The target is a cupredoxin-like domain-containing protein from Actinomycetes, and the sequence used here may be a single domain of it. Its binding site is built from loops together with neighboring helix and strand residues.

The target sequence is: MALELAGSPWAASRVAQTVGFSGAPADVAAATVVGGQQMAVITARTGSYSPENVQVRSGVPTTLVVQSVGAQGCVRSFVIRGEQKVLPVHGETRVELGVLQPGRLDYACGMGMYTGVITIV

The starting design is a helical minibinder of 65 residues: QSRKEEEKEERLKLMIEEARELLRYFERKFGGNFENFLKMKGEERRKFIRYLENFLIRFENFLRD

Modelled complex:
């Protein structure tokens, strides 16, 4: 199968899934930290973003990776911090969030029909 | 210029898909019936109005650029 993962954010994410969920609530997906950089991954599909809640640490430079898997419609109009990005139907979009303060960062599609949250601890 | 025109065409196609998605929401939640929409004063009506307003603002901005 064609892979759109050149740059290996998948590899860092996979390692974190096997070793790195300590400290995260059971119903919240956790980000990974490698080499002082934090990566959080969500998936955009027609009708949803998943997981609905991703926990990240404050104080670490953070990249949000949006993996599009057959994404059509409003989910492609990805809005975070008041800025819109058009997501591809398939592929990866990287959003540099920088160093975040504790709190909550919401994202949504352009109409607000589909939403999610980044919980920053 | 040709790349800029292609980007605008892609944006237009996406906005058309969003409009169709909004109409499907209306059909699903209100049976495609305007009388039902006027009578149903609740969360689903408020959501639809919000989605429509967001769409119209974004479409208007698209037309200006």

On the target, one part of the site runs from Q72 to S77, a strand surface adds V79, Q84 and V86, and a loop from G110 to Y114 presents two methionines, M111 and M113. The binder meets them with helix 1 (E10, L14, E17, E18, E21, L22 and Y25) and helix 3 (Y51, N54, F55 and R58).

All structures and outcomes here are predictions from modeling, not measurements. Each variant is made from the best design so far, called the working design, and compared with it.

What happens when the starting design takes E18→S/Y51→L/R58→Y? The variant ranks far worse and is set aside. It cannot be placed reliably on the target, so only the old contacts offer clues. Binder E18 hydrogen bonds to target S77, binder R58 to target S77 and Q84, and binder Y51 lies across target M111, G112 and M113. Disturbing all three plausibly removes too much support, though no single mutation can be blamed.

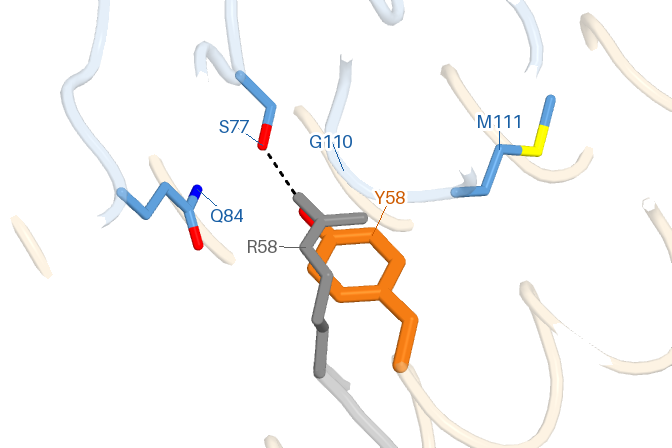
Binder R58→Y is shown near target S77, Q84, G110 and M111, with the old side chain gray, the new one orange and target residues blue. The close-ups each come from a single predicted structure, whose polar contacts are dashed; the text counts only contacts that most of the models share.

How does the binder fare with E18→F/N54→H? It ranks lower than the start. Binder H54 keeps the asparagine's hydrogen bond to the backbone of target M111. F18 trades the hydrogen bond to target S77 for packing against S77 and G110, while binder L14 loses target G73 and R76, and binder E21 loses target M113. Some contacts form elsewhere, but the rigid ring may shift how helix 1 sits.

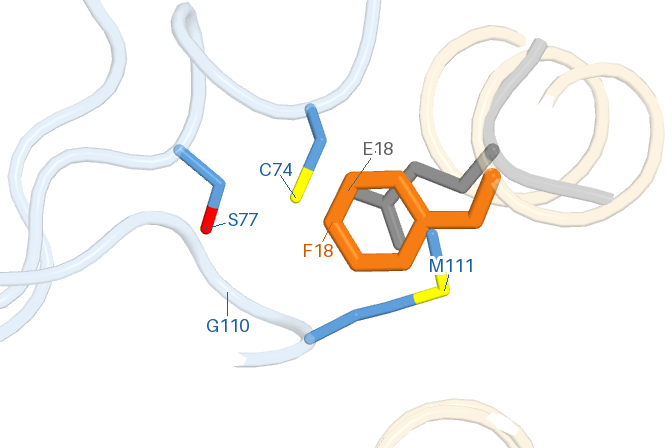
Binder E18→F appears with target C74, S77, G110 and M111, the old binder overlaid on the new pose.

What does E18→Y/N54→I/F55→V do? It is predicted to destabilize the complex, so the starting design stays. Binder Y18 both packs against target S77 and hydrogen bonds to it, but binder R58 loses its own bond there, and binder E17 loses its bond to target G73. I54, having no polar side chain, cannot bond to the backbone of target M111, although it and the smaller V55 still touch that residue. These losses may outweigh what the tyrosine adds.

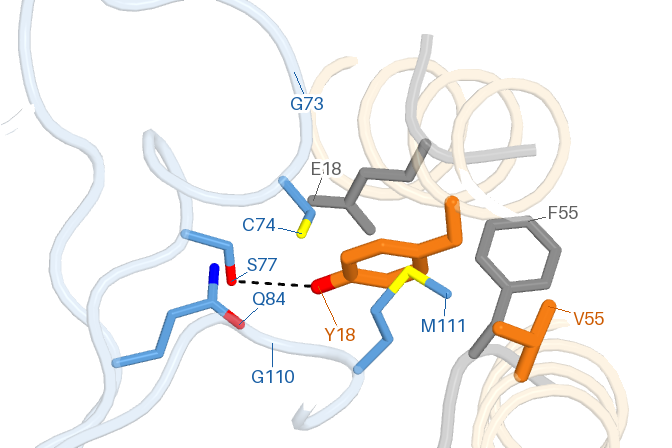
Binder E18→Y/F55→V is drawn among target residues including C74, S77, G110 and M111.

Where does K8→R/E18→M land? It ranks better and becomes the working design. Binder position 8 makes no lasting target contact with either side chain, which makes M18 the likelier cause without proving it. Methionine keeps the packing against target C74 and M111 and extends it to S77 and G110, and binder L14 now reaches S77 too. The hydrogen bonds from binder E18 and R58 disappear. A flexible, nonpolar chain may fill this spot without the cost of burying a charge or accommodating a ring.

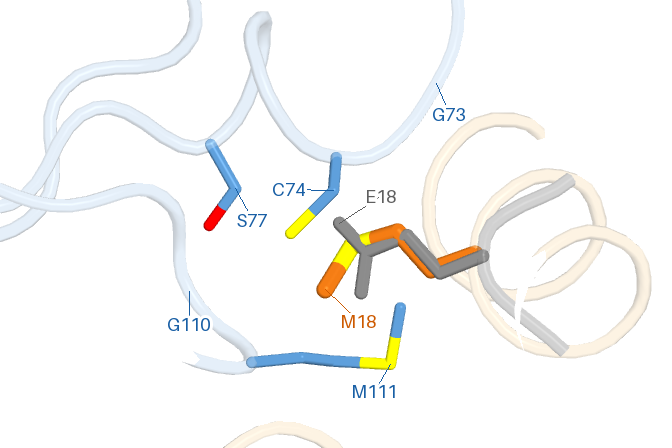
Binder E18→M is shown beside target G73, C74, S77, G110 and M111.

What follows from M18→L/L22→I? The variant ranks far lower. Binder L18 retains target C74 and M111 but no longer reaches S77 or G110, while I22 keeps target M111 and adds M113. Leucine is hydrophobic like methionine, but shorter and branched, so lost reach is a reasonable explanation. Isoleucine, which branches next to the backbone and suits helices less well than leucine, may add to the cost.

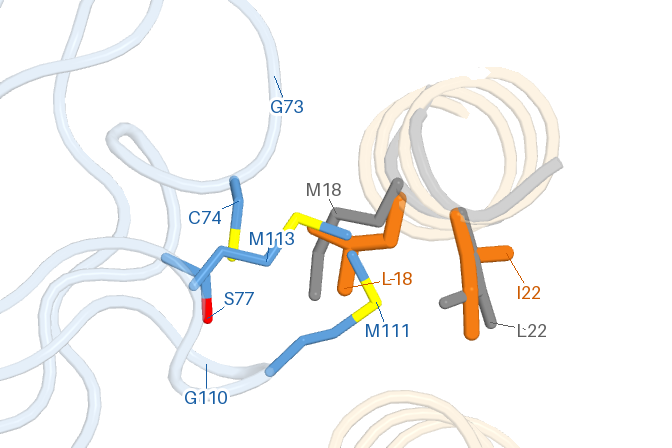
Binder M18→L/L22→I appears with target C74, S77, G110, M111 and M113.

How does the complex respond to E17→D/K39→R/M40→A? These mutations are predicted to stabilize it, and all three join the working design. Binder residue 17 only grazes target Q72 and G73, both before and after shortening. Position 39 in helix 2 and position 40 in a loop have no stable contact with the target. The contacts do not explain the gain.

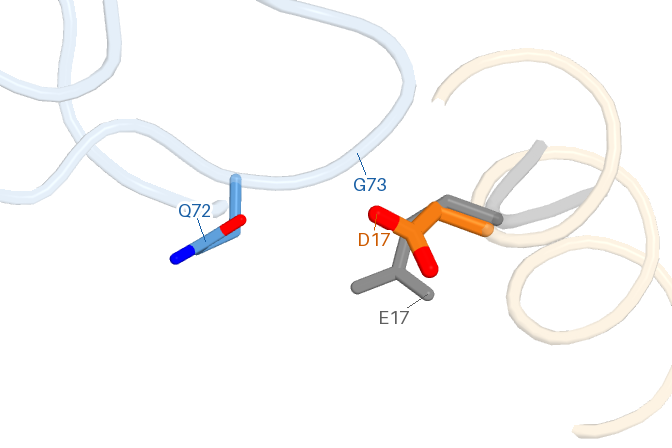
Binder E17→D is drawn next to target Q72 and G73.

What about E10→A/L14→I/M15→A, all in helix 1? This variant ranks far worse. Binder A10 cannot form the glutamate's salt bridge with target R76. I14 keeps target R76 and V86 but lets go of G73 and S77, and binder M18 also loses S77, although binder K13 gains a hydrogen bond to target Q72. Binder M15 has no persistent target contact but might support the binder's own structure. This variant alone cannot separate these effects.

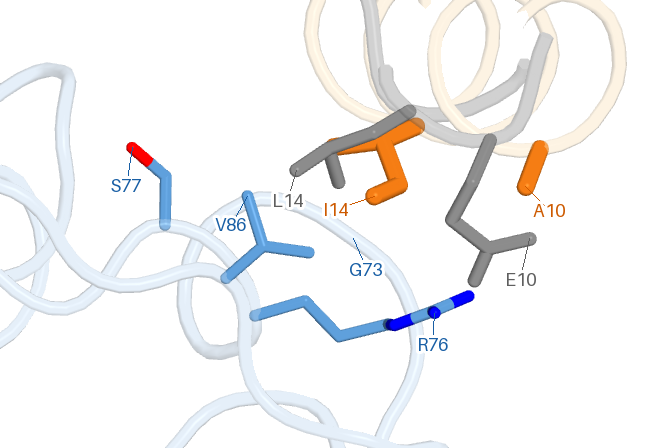
Binder E10→A/L14→I is shown with target G73, R76, S77 and V86.

Which way does K29→N/R58→F move the design? It ranks lower. Binder position 29 stays off the interface, while F58 keeps the arginine's packing against target G110 and adds Q84. An extra contact need not be a favorable one: a nonpolar ring may be a poorer neighbor than arginine for the target's polar S77 and Q84.

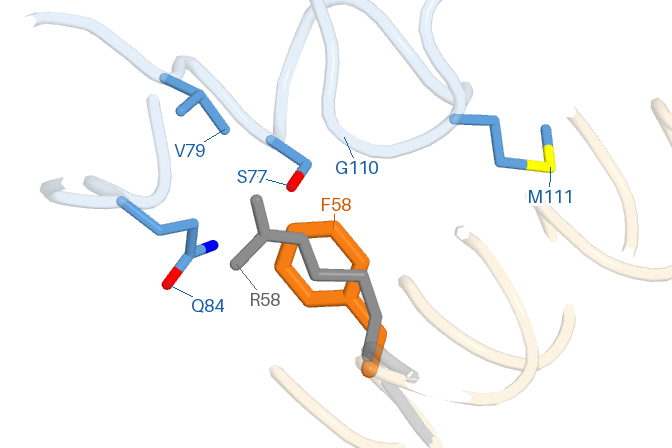
Binder R58→F appears near target S77, V79, Q84, G110 and M111.

What comes of L22→I/R58→D, which reverses a charge? The pair is predicted to destabilize the complex. Binder I22 still rests against target M111, but the short D58 only brushes target S77, Q84 and G110, and binder M18 loses G110 as well. Uncovering that glycine may be part of the cost, though the isoleucine could also contribute.

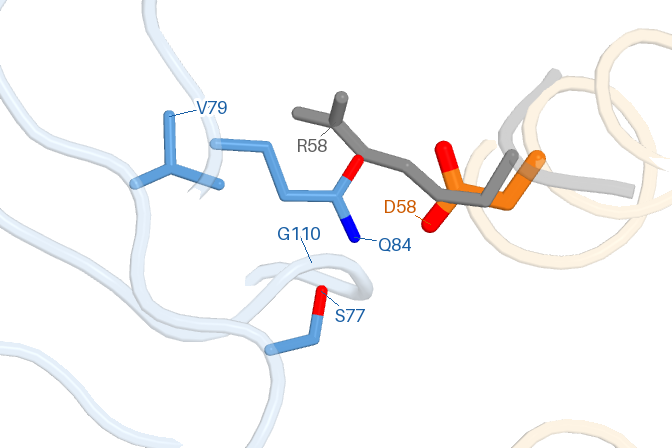
Binder R58→D is drawn with target S77, V79, Q84 and G110.

How does E10→A/L23→R/R58→F compare? It ranks worse than the working design. The salt bridge from binder position 10 to target R76 goes, and F58 lies against target Q84 instead of G110. Binder position 23 does not engage the target. Phenylalanine at 58 has now appeared in two lower-ranking variants with different companions, which casts suspicion on it.

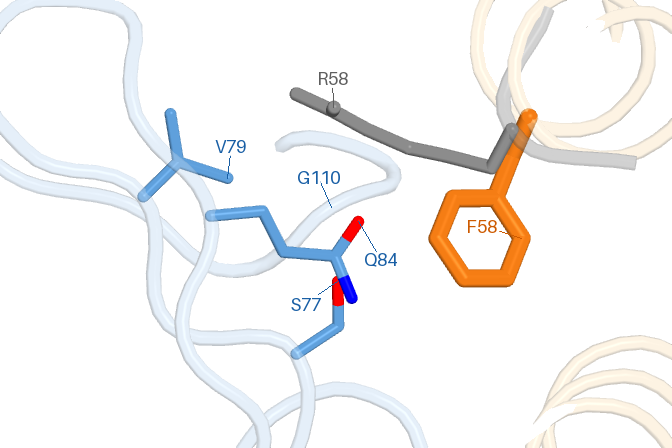
Target S77, V79, Q84 and G110 are shown around binder R58→F.

What is the effect of E10→D/E21→H/Y25→W? The variant is predicted to destabilize the complex. Binder D10 preserves the salt bridge with target R76, and W25 covers target M113 as the tyrosine does. The visible loss is at binder E21, which hydrogen bonds to the backbone of target C74 and to Y114, and packs against both as well as M113. Histidine keeps only M113. The glutamate's two oxygens appear well suited to tying these two parts of the site together.

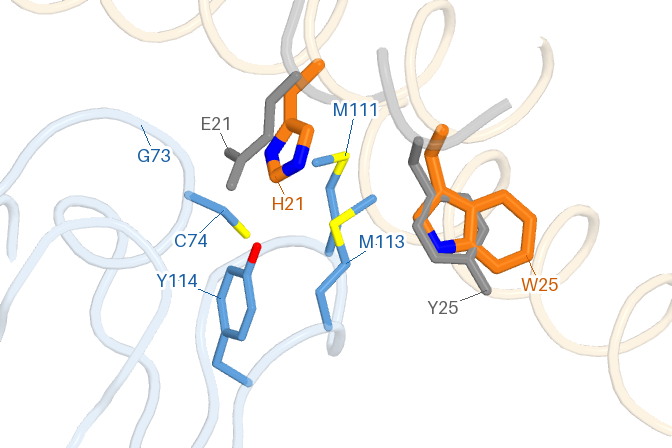
Binder E21→H/Y25→W appears with target G73, C74, M111, M113 and Y114.

And E10→A/L23→R, with R58 left in place? It ranks about the same, and the working design is kept. Binder A10 again gives up the salt bridge with target R76, and R23 makes no lasting contact. The bridge therefore seems to contribute little, as is common where water competes for charged groups. Since adding R58→F to this same pair ranks worse, that earlier drop points to the phenylalanine.

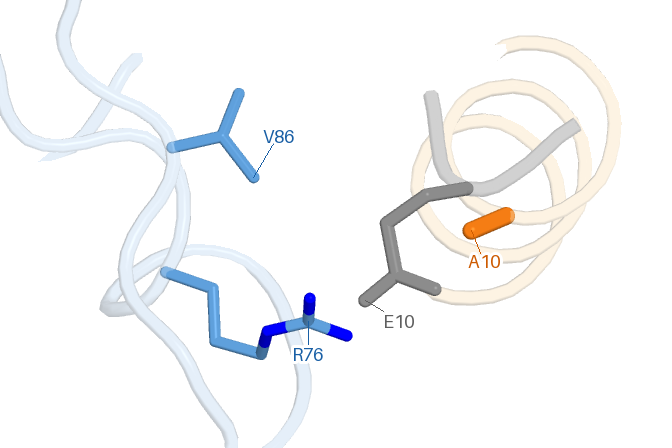
Binder E10→A is shown near target R76 and V86.

Where does E6→R/L14→I fall? It ranks roughly level with the working design and is not adopted. Binder position 6 has no steady partner on the target. I14 holds only target R76, losing G73, S77 and V86, and binder M18 loses S77, yet these losses seem tolerable. The large drop with E10→A/L14→I/M15→A may thus come from M15→A, or from combining mutations that are tolerated apart.

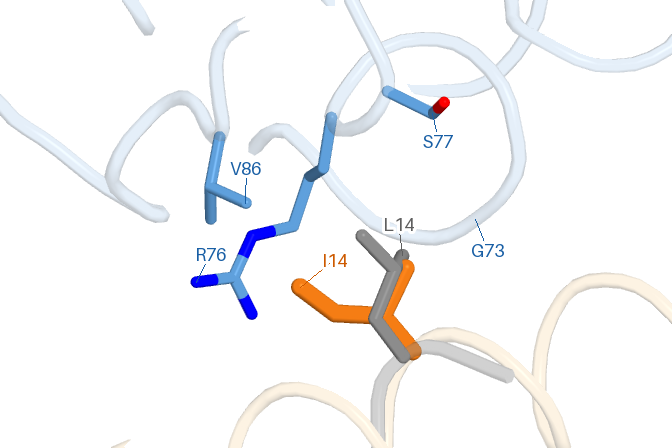
Binder L14→I is drawn beside target G73, R76, S77 and V86.

What do the two tyrosines of M18→Y/R58→Y bring? They are predicted to destabilize the complex greatly. Binder Y18 touches target G73, C74, S77 and M111 but not G110, while Y58 hydrogen bonds to target S77 and packs against Q84 and G110. Meanwhile binder L22 loses target M111. Two bulky rings around the same serine may crowd the interface and loosen the packing around that methionine.

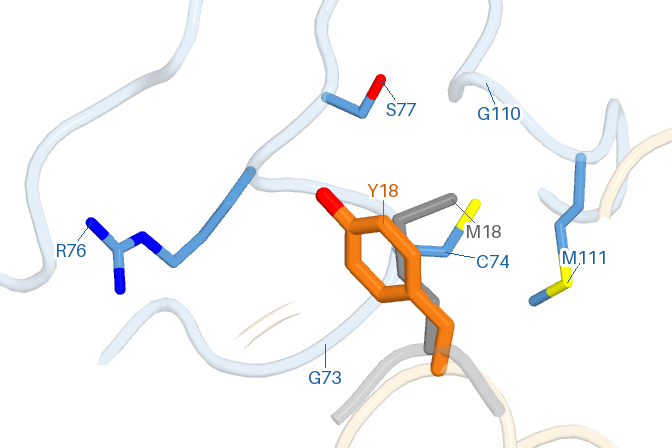
Binder M18→Y appears among target G73, C74, R76, S77, G110 and M111.

How does Y51→T/F55→I, in helix 3, turn out? It ranks far lower. Binder T51 still touches target M111 and M113 but loses G112, and I55 remains against M111. Binder R58 even gains hydrogen bonds to target Q84 and the G110 backbone. Most contacts survive, so the cause may lie in their quality: two small, branched side chains probably cover the target loop less fully than two aromatic rings, and may support the helix less well.

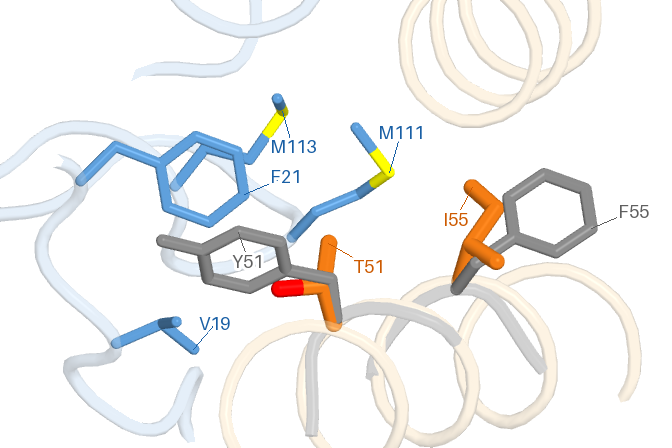
Binder Y51→T/F55→I is shown with target V19, F21, M111 and M113, the old binder overlaid on the new pose.

What results from E21→R/L22→N? The variant ranks far worse, and modeling gives no trustworthy arrangement of the complex. In the working design, binder E21 hydrogen bonds to target C74 and Y114, and binder L22 sits against target M111. Arginine cannot accept hydrogen bonds as glutamate does, and asparagine puts a polar amide into a hydrophobic cluster. Either mismatch, or both, could account for the result.

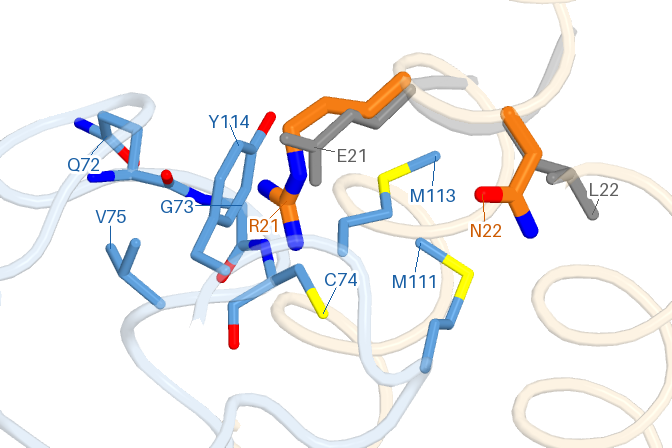
Binder E21→R/L22→N is overlaid on the earlier design's pose, near target residues including C74, M111, M113 and Y114.

How does R11→M/R20→I/R58→Y fare? It ranks worse. Binder position 11 makes only glancing contact, with target V86 before and with Q84 and V86 after, and position 20 stays clear of the target. Y58 keeps target G110 and adds both packing and a hydrogen bond at Q84. These contacts do not account for the drop, though it matches the other variants that replace R58.

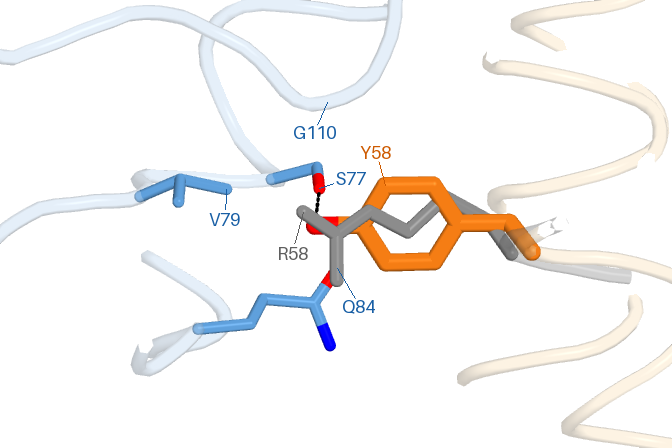
Binder R58→Y is drawn near target S77, V79, Q84 and G110.

What does L14→I/Y51→L/R58→F do to the ranking? The variant ranks lower and is dropped. Binder I14 keeps only target R76, L51 holds target G112 and M113 but loses M111, and F58 leaves target G110 and scarcely meets S77 and Q84. Binder D17 and E21 pick up target G73, while binder M18 loses target S77. Because L14→I is tolerated in another variant, the two helix 3 mutations are the likelier causes.

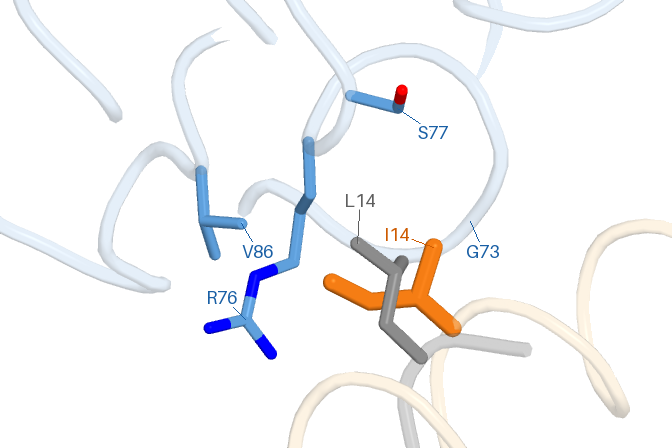
Target G73, R76, S77 and V86 are shown with binder L14→I.

The best design overall carries K8→R/E17→D/E18→M/K39→R/M40→A. It ranks far better than the start, and its interface is predicted with confidence.

Its sequence is: QSRKEEEREERLKLMIDMARELLRYFERKFGGNFENFLRAKGEERRKFIRYLENFLIRFENFLRD

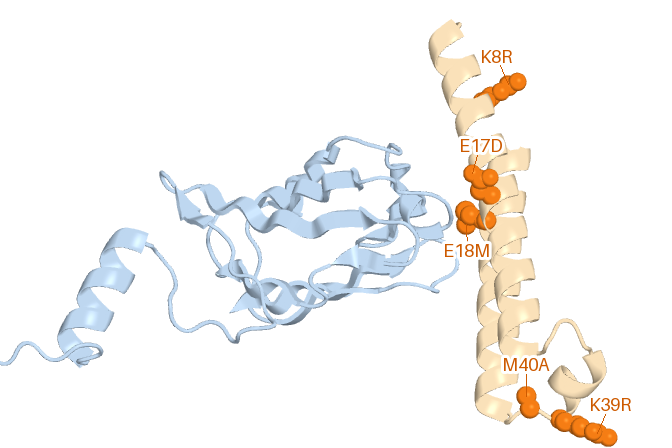
The whole final complex is shown with the target pale blue, the binder pale orange and the side chains that differ from the start as orange spheres.

For this target, the predictions favor a binder that wraps the methionine-bearing loop in hydrophobic and aromatic side chains. Binder M18, L22, Y51 and F55 surround target M111, binder Y25 and Y51 cover target M113, and binder N54 adds a hydrogen bond to the M111 backbone. At binder position 18 they favor long, flexible methionine, which spans target C74, S77, G110 and M111. They also favor glutamate at 21, linking target C74 and Y114, and arginine at 58, beside target G110.

The binder's E10 salt bridge and the exact shape of L14 look more forgiving, though not when both change along with M15. The mutations E17→D/K39→R/M40→A are favored as a group, for reasons the interface does not reveal. With the caution that most mutations are tested in combination, the predictions argue against rings or shorter side chains at binder position 18, replacing E21 or L22, shrinking the aromatics at 51 and 55, and putting an aromatic or acidic residue at 58.